Interviewer: How does a small protein grip a site that mixes an exposed strand, with backbone groups needing hydrogen bonds, and helices bearing both greasy and charged side chains? The target is a class II aldolase/adducin family protein from Natrialbaceae.

Its sequence is: MVGVDGDQRGGAMAPSSEVPMHAAIYRREDVGAIVHTHSPWSTAMAVAHEPLPPIHYMIVAVGKSVPVAEYAPYGTDALAENIVTAMDEADATASFIENHGLVVTASDLETALENTHHVESLARLYLQTRAAGMEPRTLSNEQLETVLEQFESYGQ

The starting minibinder, 76 residues long, is: MRRITAFFRDKDGGILELEYVDDDDDDDDDDIKIRATIYNFDDFPDGDDVVFDKPPTPDTLKKAKKLMKKLIKLLQ

Here is the predicted structure of the unmutated complex.
């Protein structure tokens, strides 16, 4: 373990408490970056144990929904396993974590950071629409598949 | 407290961690501090044989920190 510039860790340092979660996720193929955050709207979804349904076409950047991984204490292998399980079952590259926050994976850092912002924005839209007494409508699987095909054709 | 952690692979296969945690002086966007750490996951029980051949370039770190700062501002 080697620290670099900024507020670096140097010498003999213990890994951060989040390393087990990230290490387990990196065993999955095609993961080049992982972002984890406690941002307010995603954390509200996590506290509510509420998956994010496909209310907007941009959700396809991370899947057809954002699931909720079962709670486990931070820094544990159980937490990492729950996150991987939730993403695998939903065929998603993002998951809320019960009573904790959000994790997003992608092939590279820029995409992971962009998708983190997308998930947070969609969580806000979902929660604000629900708080206003309106029921957000969702896209069908067929509609989502069409968007995915368009992203693959144009999202180079 | 707001906390953002990003892990990513550099082009040489190593894992880079960027961490942001709110500092005590919380009102100045120009003072966003991002900590960078390099990991070789061979140091963990189920790690791969990913080994840094060399440290990430200063330009790689600068670009990654700039992207991270953009996310931090968007999440506020």
């Amino acid at each position: 373990m080697v620290g670099v510039d900024g507020d670096q860790r140097g010498g003999a340092m213990a890994p951060s408490s989040e390393v087990p979660m990230h290490a387990a996720i990196y065993r999955r193929e095609d993961v080049g970056a992982i972002v984890h955050t406690h941002s307010p709207w995603s954390t509200a979804m996590a506290v509510a144990h509420e998956p994010l349904p496909p209310i907007h076409y941009m959700i396809v950047a991370v899947g057809k929904s954002v699931p909720v991984a079962e709670y486990a204490p931070y820094g544990t292998d159980a937490l990492a396993e729950n996150i991987v399980t939730a993403m695998d079952e939903a065929d998603a590259t993002a998951s809320f974590i019960e009573n904790h926050g959000l994790v997003v994976t992608a092939s590279d850092l820029e995409t992971a950071l962009e998708n983190t912002h997308h998930v947070e924005s969609l969580a806000r839209l979902y929660l604000q629409t629900r708080a206003a007494g309106m029921e957000p409508r969702t896209l069908s699987n067929e509609q989502l598949e069409t968007v995915l095909e368009q992203f693959e054709s144009y999202g180079q | 407290m707001r906390r953002i952690t990003a892990f990513f692979r550099d082009k040489d296969g190593g894992i880079l961690e960027l961490e942001y945690v709110d500092d005590d002086d919380d009102d100045d966007d120009d003072d966003i501090k991002i900590r960078a750490t390099i990991y070789n996951f061979d140091d963990f029980p189920d790690g791969d044989d990913v080994v840094f051949d060399k440290p990430p370039t200063p330009d790689t770190l600068k670009k990654a920190k700039k992207l991270m700062k953009k996310l931090i501002k968007l999440l506020q």

Designer: The binder's first strand pairs with the target's at G32, I34, H36 and H38, while its helices lie against target helices. Every structure and outcome here comes from computation, with nothing measured. Each step is compared with the baseline, the best design so far.

Interviewer: What happens with the binder replacements R3H and Y39M?

Designer: Predicted affinity is about unchanged, so the baseline stays. On the first strand, histidine gives up arginine's salt bridge to target E18 and backbone bonding to H38. On the third, methionine keeps target V19 but loses M1 and P15. The contacts don't explain why these losses cost so little.

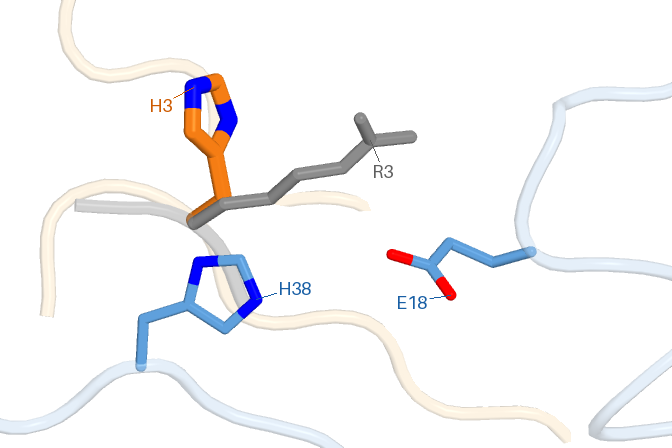
R3H beside target E18 and H38, with the old side chain gray, the new one orange and target residues blue. Here and below, any dashes link polar atoms that lie close in one sampled model; some don't hold up in repeat predictions, and the text doesn't count them.

Interviewer: And I4A, R9M and E17Q together?

Designer: Predicted affinity is much lower, and no reliable binding mode emerges. Binder I4 only grazed the target strand, R9 lay against target Y26 and paired with G32, and E17 hydrogen-bonded to target S16. Shrinking I4 might loosen the binder's own fold, but no single replacement can be blamed.

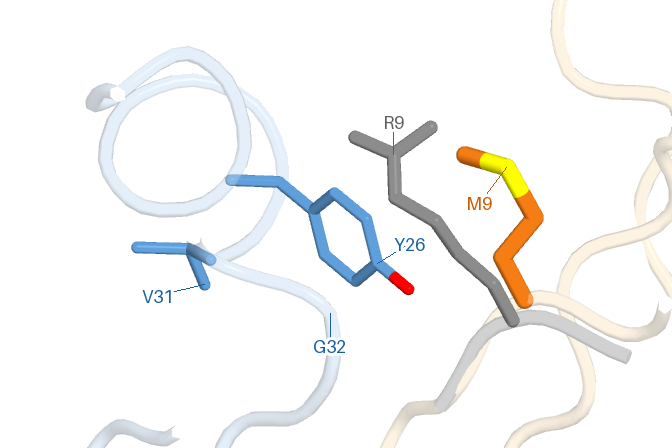
R9M near target Y26, V31 and G32.

Interviewer: What about R3N, F8N and Y39E?

Designer: They give lower predicted affinity, with the binder's placement uncertain. Besides removing the salt bridge, they take away aromatic rings that covered target A33 and L109, and M1, P15 and V19. Polar side chains plausibly suit those nonpolar surfaces poorly.

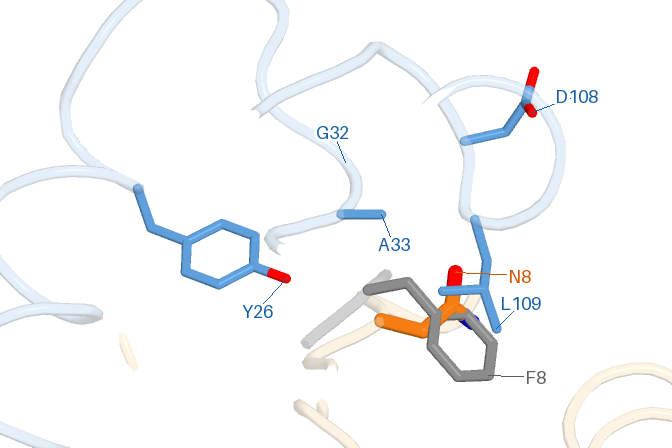
F8N with target G32, A33 and L109.

Interviewer: How do T5L and A64M fare?

Designer: Much lower in predicted affinity, without a trustworthy complex. Binder T5, in the pairing strand, hydrogen-bonded to target E18, which leucine's side chain cannot do. A64, in the second helix, just brushed target L109, and methionine may crowd that spot.

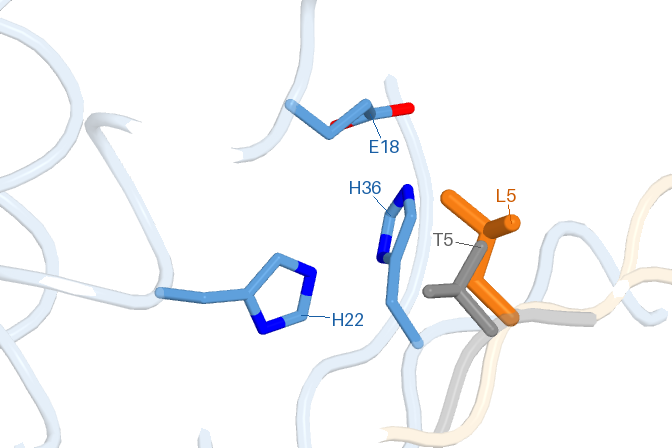
T5L beside target E18, H22 and H36.

Interviewer: Take A64V with L75M.

Designer: Predicted affinity is far lower, and the model cannot settle the binder. Binder L75 rested against target E120. Both larger residues tried at binder position 64 accompany steep losses, suggesting limited room, though neither comes alone.

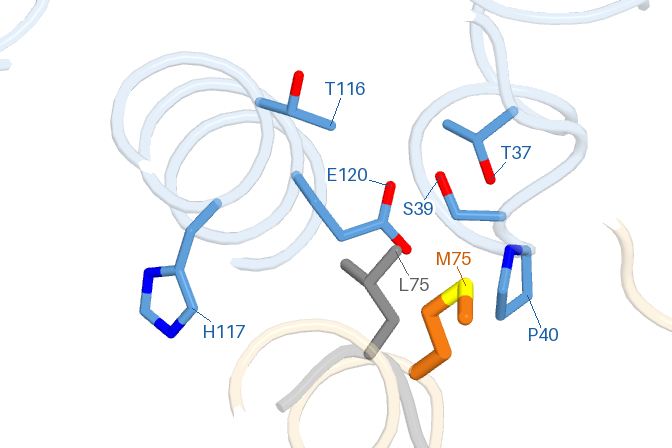
L75M near target S39, H117 and E120.

Interviewer: And F8Q with A36L?

Designer: The pair makes predicted affinity much lower, leaving no dependable arrangement. The binder again loses its ring over target A33 and L109. Its A36, on the third strand, paired with the backbone of target V4, and leucine adds bulk there. Either could matter.

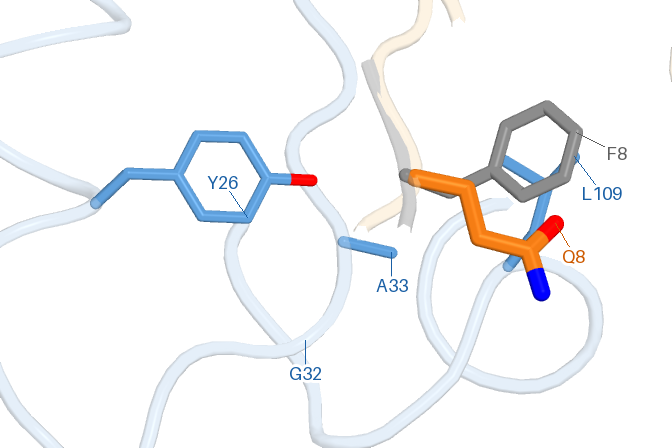
F8Q facing target A33 and L109.

Interviewer: What do F7T and L74Q do?

Designer: Predicted affinity is higher, and both enter the baseline. Binder F7 touched target V19 and H22. Threonine instead hydrogen-bonds to H22 and Y26 and nestles against both, preserving the backbone pairing with I34. Its hydroxyl probably suits those polar rings. Binder Q74 contacts target H117 as leucine did, so the visible change is at position 7, although its contribution isn't isolated.

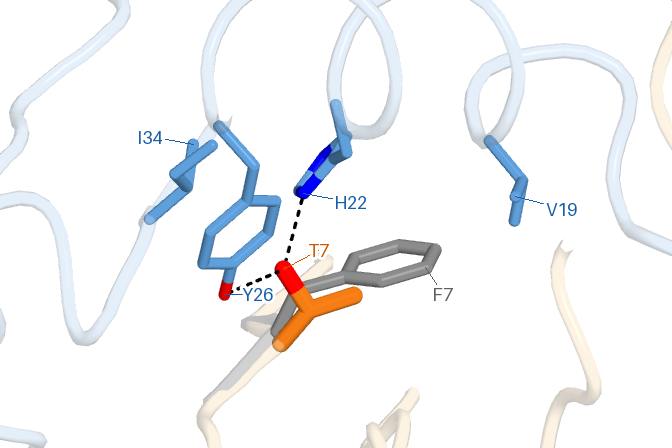
F7T among target V19, H22, Y26 and I34.

Interviewer: From there, T5H and T7W?

Designer: Predicted affinity is lower, so neither is kept. Tryptophan spreads across target E18, M21, H22, Y26, I34 and H36, while binder H5 loses threonine's contact with H22. The binder shifts, gaining a backbone bond to target T37, but its third strand lets go of target M1, V4 and D5. The bulky pair may gain contact only by displacing the binder.

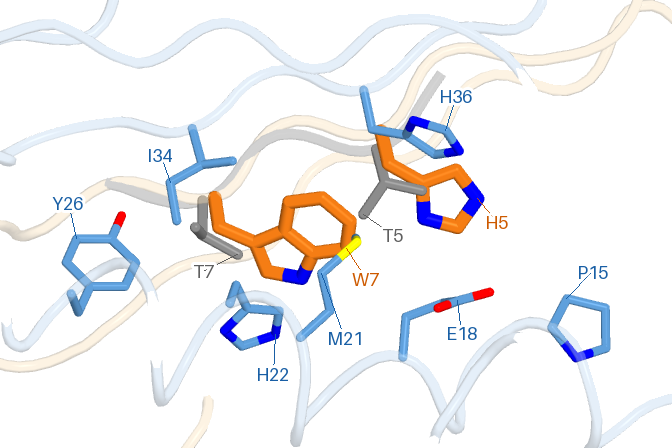
T7W and T5H near target E18, M21, H22, Y26 and H36.

Interviewer: What about I4N, L18Y and F41L?

Designer: Far lower predicted affinity results, with no credible docking. Binder F41, in the first helix, covered target A23 and Y26, and leucine offers less surface. Binder I4 and L18 hardly met the target, so their replacements may act through the fold.

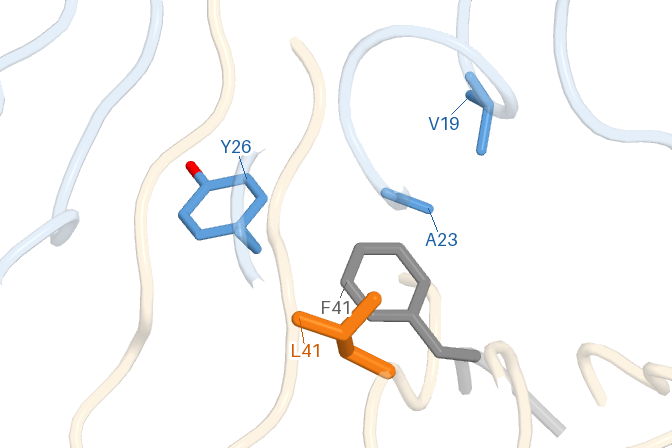
F41L beside target V19, A23 and Y26.

Interviewer: And A6Q, A36Y and T37N?

Designer: Predicted affinity ends up much lower, and the complex is unresolved. Binder A6 sat against target V35, A36 bonded to V4 and D5, and T37 touched M1. Enlarging two strand alanines could obstruct close packing.

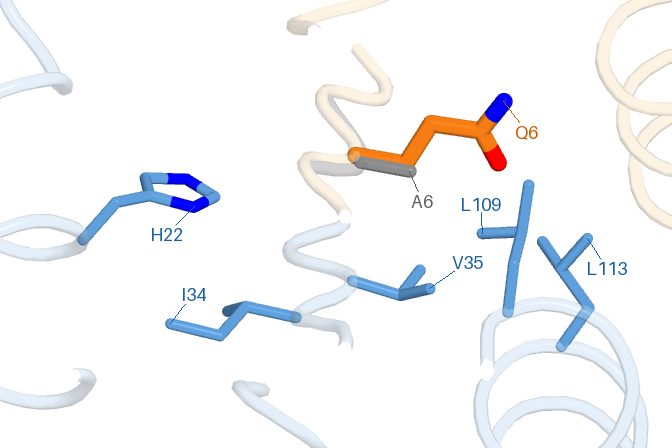
A6Q near target I34, V35 and L109.

Interviewer: How about R3Y, T5E and P45V?

Designer: This step brings higher predicted affinity and becomes the baseline. Binder R3 had only its backbone bond to target H38 left. Tyrosine keeps that, adds one to T37, and lies against E18, H36 and H38. Binder E5 retains its pairing with target H36 and gains hydrogen bonds to S16 and H22, natural partners for a carboxylate.

In the first helix, V45 touches and backbone-bonds to target R27, where proline had no steady contact. Binder F44 gains target H22 and Y26, while the third strand releases M1, V2 and V4. The credit belongs to the set.

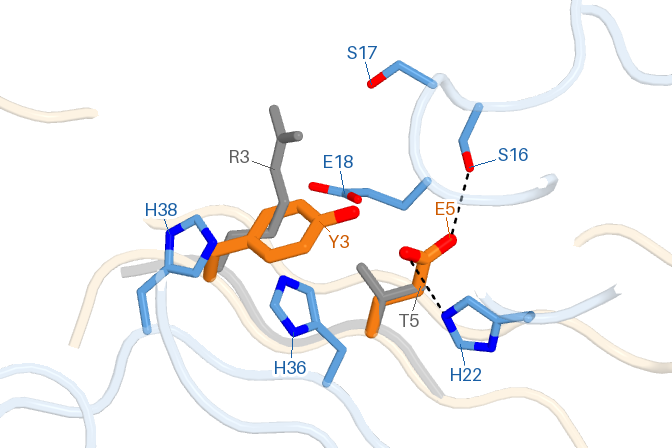
T5E and R3Y with target S16, E18, H22, H36 and H38.

Interviewer: What comes of A6L, D53A and L67H?

Designer: Predicted affinity is much lower. Binder L6 presses on target V35 and L109, which alanine now only skimmed, and H67 trades target E110 for L109 and L113. Position 53, in a loop, makes no steady contact either way. The binder moves, pulling F44 off target H22 and Y26, and L71 off H117. Added bulk at position 6 may act as a wedge, which would also fit A6Q.

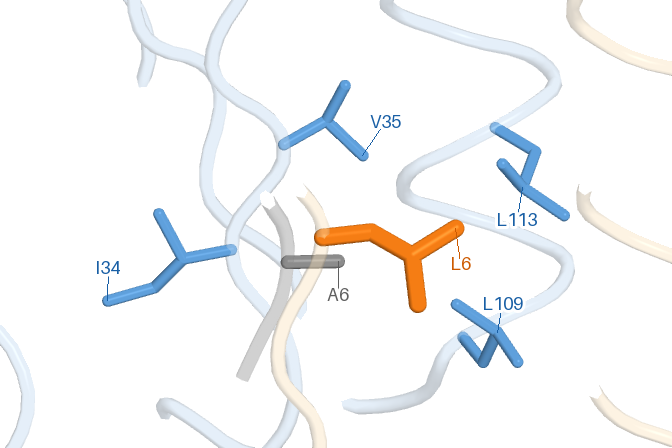
A6L against target V35, L109 and L113.

Interviewer: And E17L with T37F?

Designer: Predicted affinity holds about level, and the baseline stands. On the second strand, leucine loses the hydrogen bond to target S16 and scarcely reaches V19. Binder F37 picks up target G3. These effects may cancel, or both may be minor.

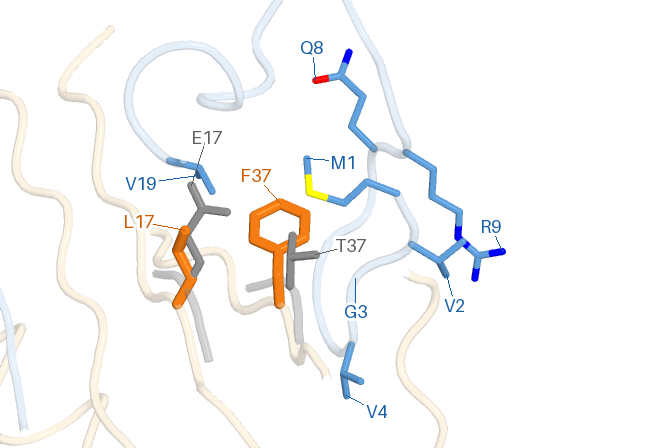
T37F and E17L near target G3, R9 and V19.

Interviewer: What about R9P and D49F?

Designer: Predicted affinity is higher, and both are carried forward. In a binder loop, D49 touched only target P15, whereas phenylalanine covers P15, V19, P20 and A23, a nonpolar patch suited to a ring. Proline, lacking an amide hydrogen, loses the pairing with target G32 and the contact with Y26, and binder F8 loses its backbone bond to Y26. The new burial probably outweighs these losses, though neither replacement is tested alone.

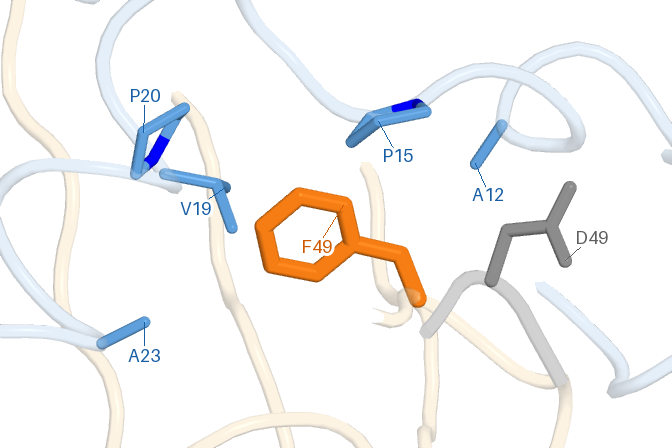
D49F beside target P15, V19, P20 and A23.

Interviewer: Then D31N and A36V?

Designer: Predicted affinity is far lower, with no convincing placement. Neither binder residue steadily touches the target in this baseline, so contacts offer no explanation. Every larger residue tried at position 36 accompanies a large loss, hinting at a constraint within the binder.

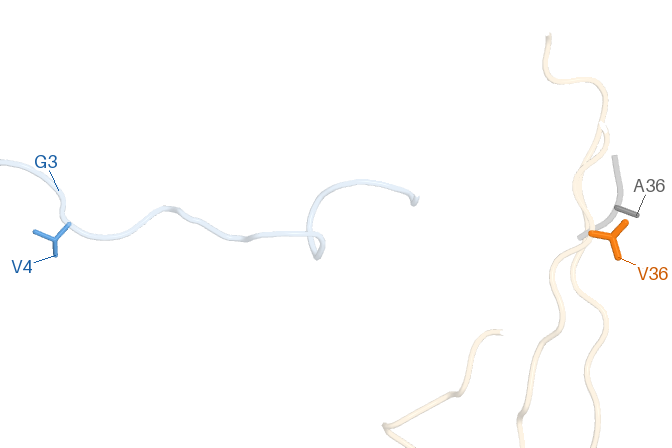
A36V near target G3 and V4.

Interviewer: And N40D, V51G and L67R?

Designer: They leave predicted affinity much lower. Binder R67 keeps leucine's contact with target E110 and adds a salt bridge. Position 40 stays clear of the target, and G51 merely skims target G11. The interface doesn't account for the loss, though glycine might loosen the loop bearing binder F49.

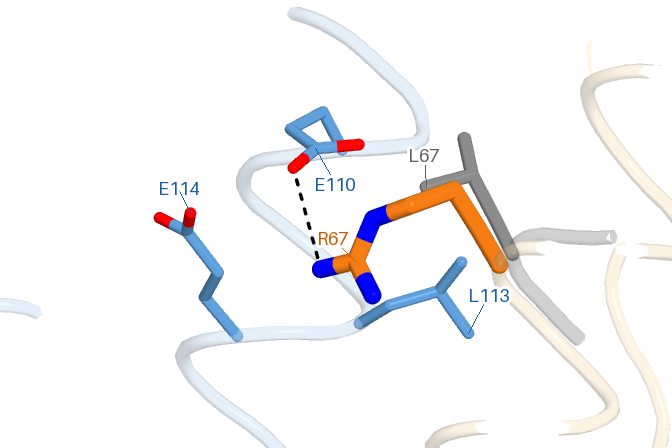
L67R beside target E110, L113 and E114.

Interviewer: Which design comes out best?

Designer: The one carrying R3Y, T5E, F7T, R9P, P45V, D49F and L74Q. Its predicted affinity is far higher than the start's, and its interface is modelled with confidence.

Its sequence is: MRYIEATFPDKDGGILELEYVDDDDDDDDDDIKIRATIYNFDDFVDGDFVVFDKPPTPDTLKKAKKLMKKLIKQLQ

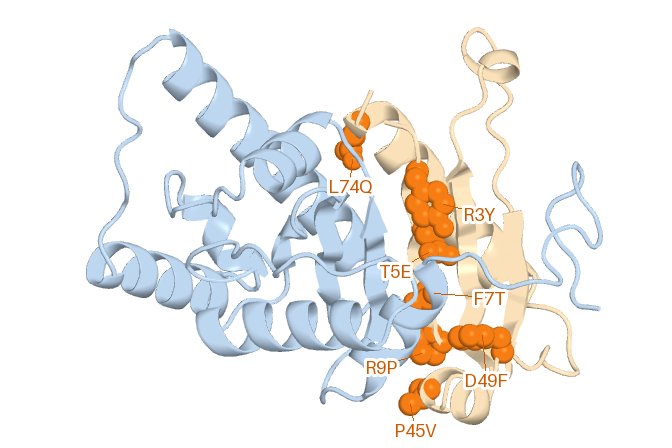
The final complex, with the target pale blue, the binder pale orange and side chains that differ from the start as orange spheres.

Interviewer: So what does this target want from a binder?

Designer: The predictions favor a strand paired with target I34, H36 and H38. Along it, they favor an aromatic at binder position 3 against the histidines, a hydrogen-bond acceptor at 5 for target S16 and H22, and a small hydroxyl side chain at 7 for H22 and Y26.

Around that strand they favor hydrophobic cover: binder F8 on target A33 and L109, F41 and F44 around target Y26, and F49 over target P15, V19, P20 and A23. Binder V45 adds a backbone bond to target R27, and leucines at 67, 71 and 75 line the target helix from E110 to E120.

They disfavor enlarging binder alanines 6, 36 and 64, putting polar residues at 8, and combining bulky rings at 5 and 7. Because replacements always come in groups, these preferences are inferences, and an extra contact or salt bridge does not ensure higher predicted affinity.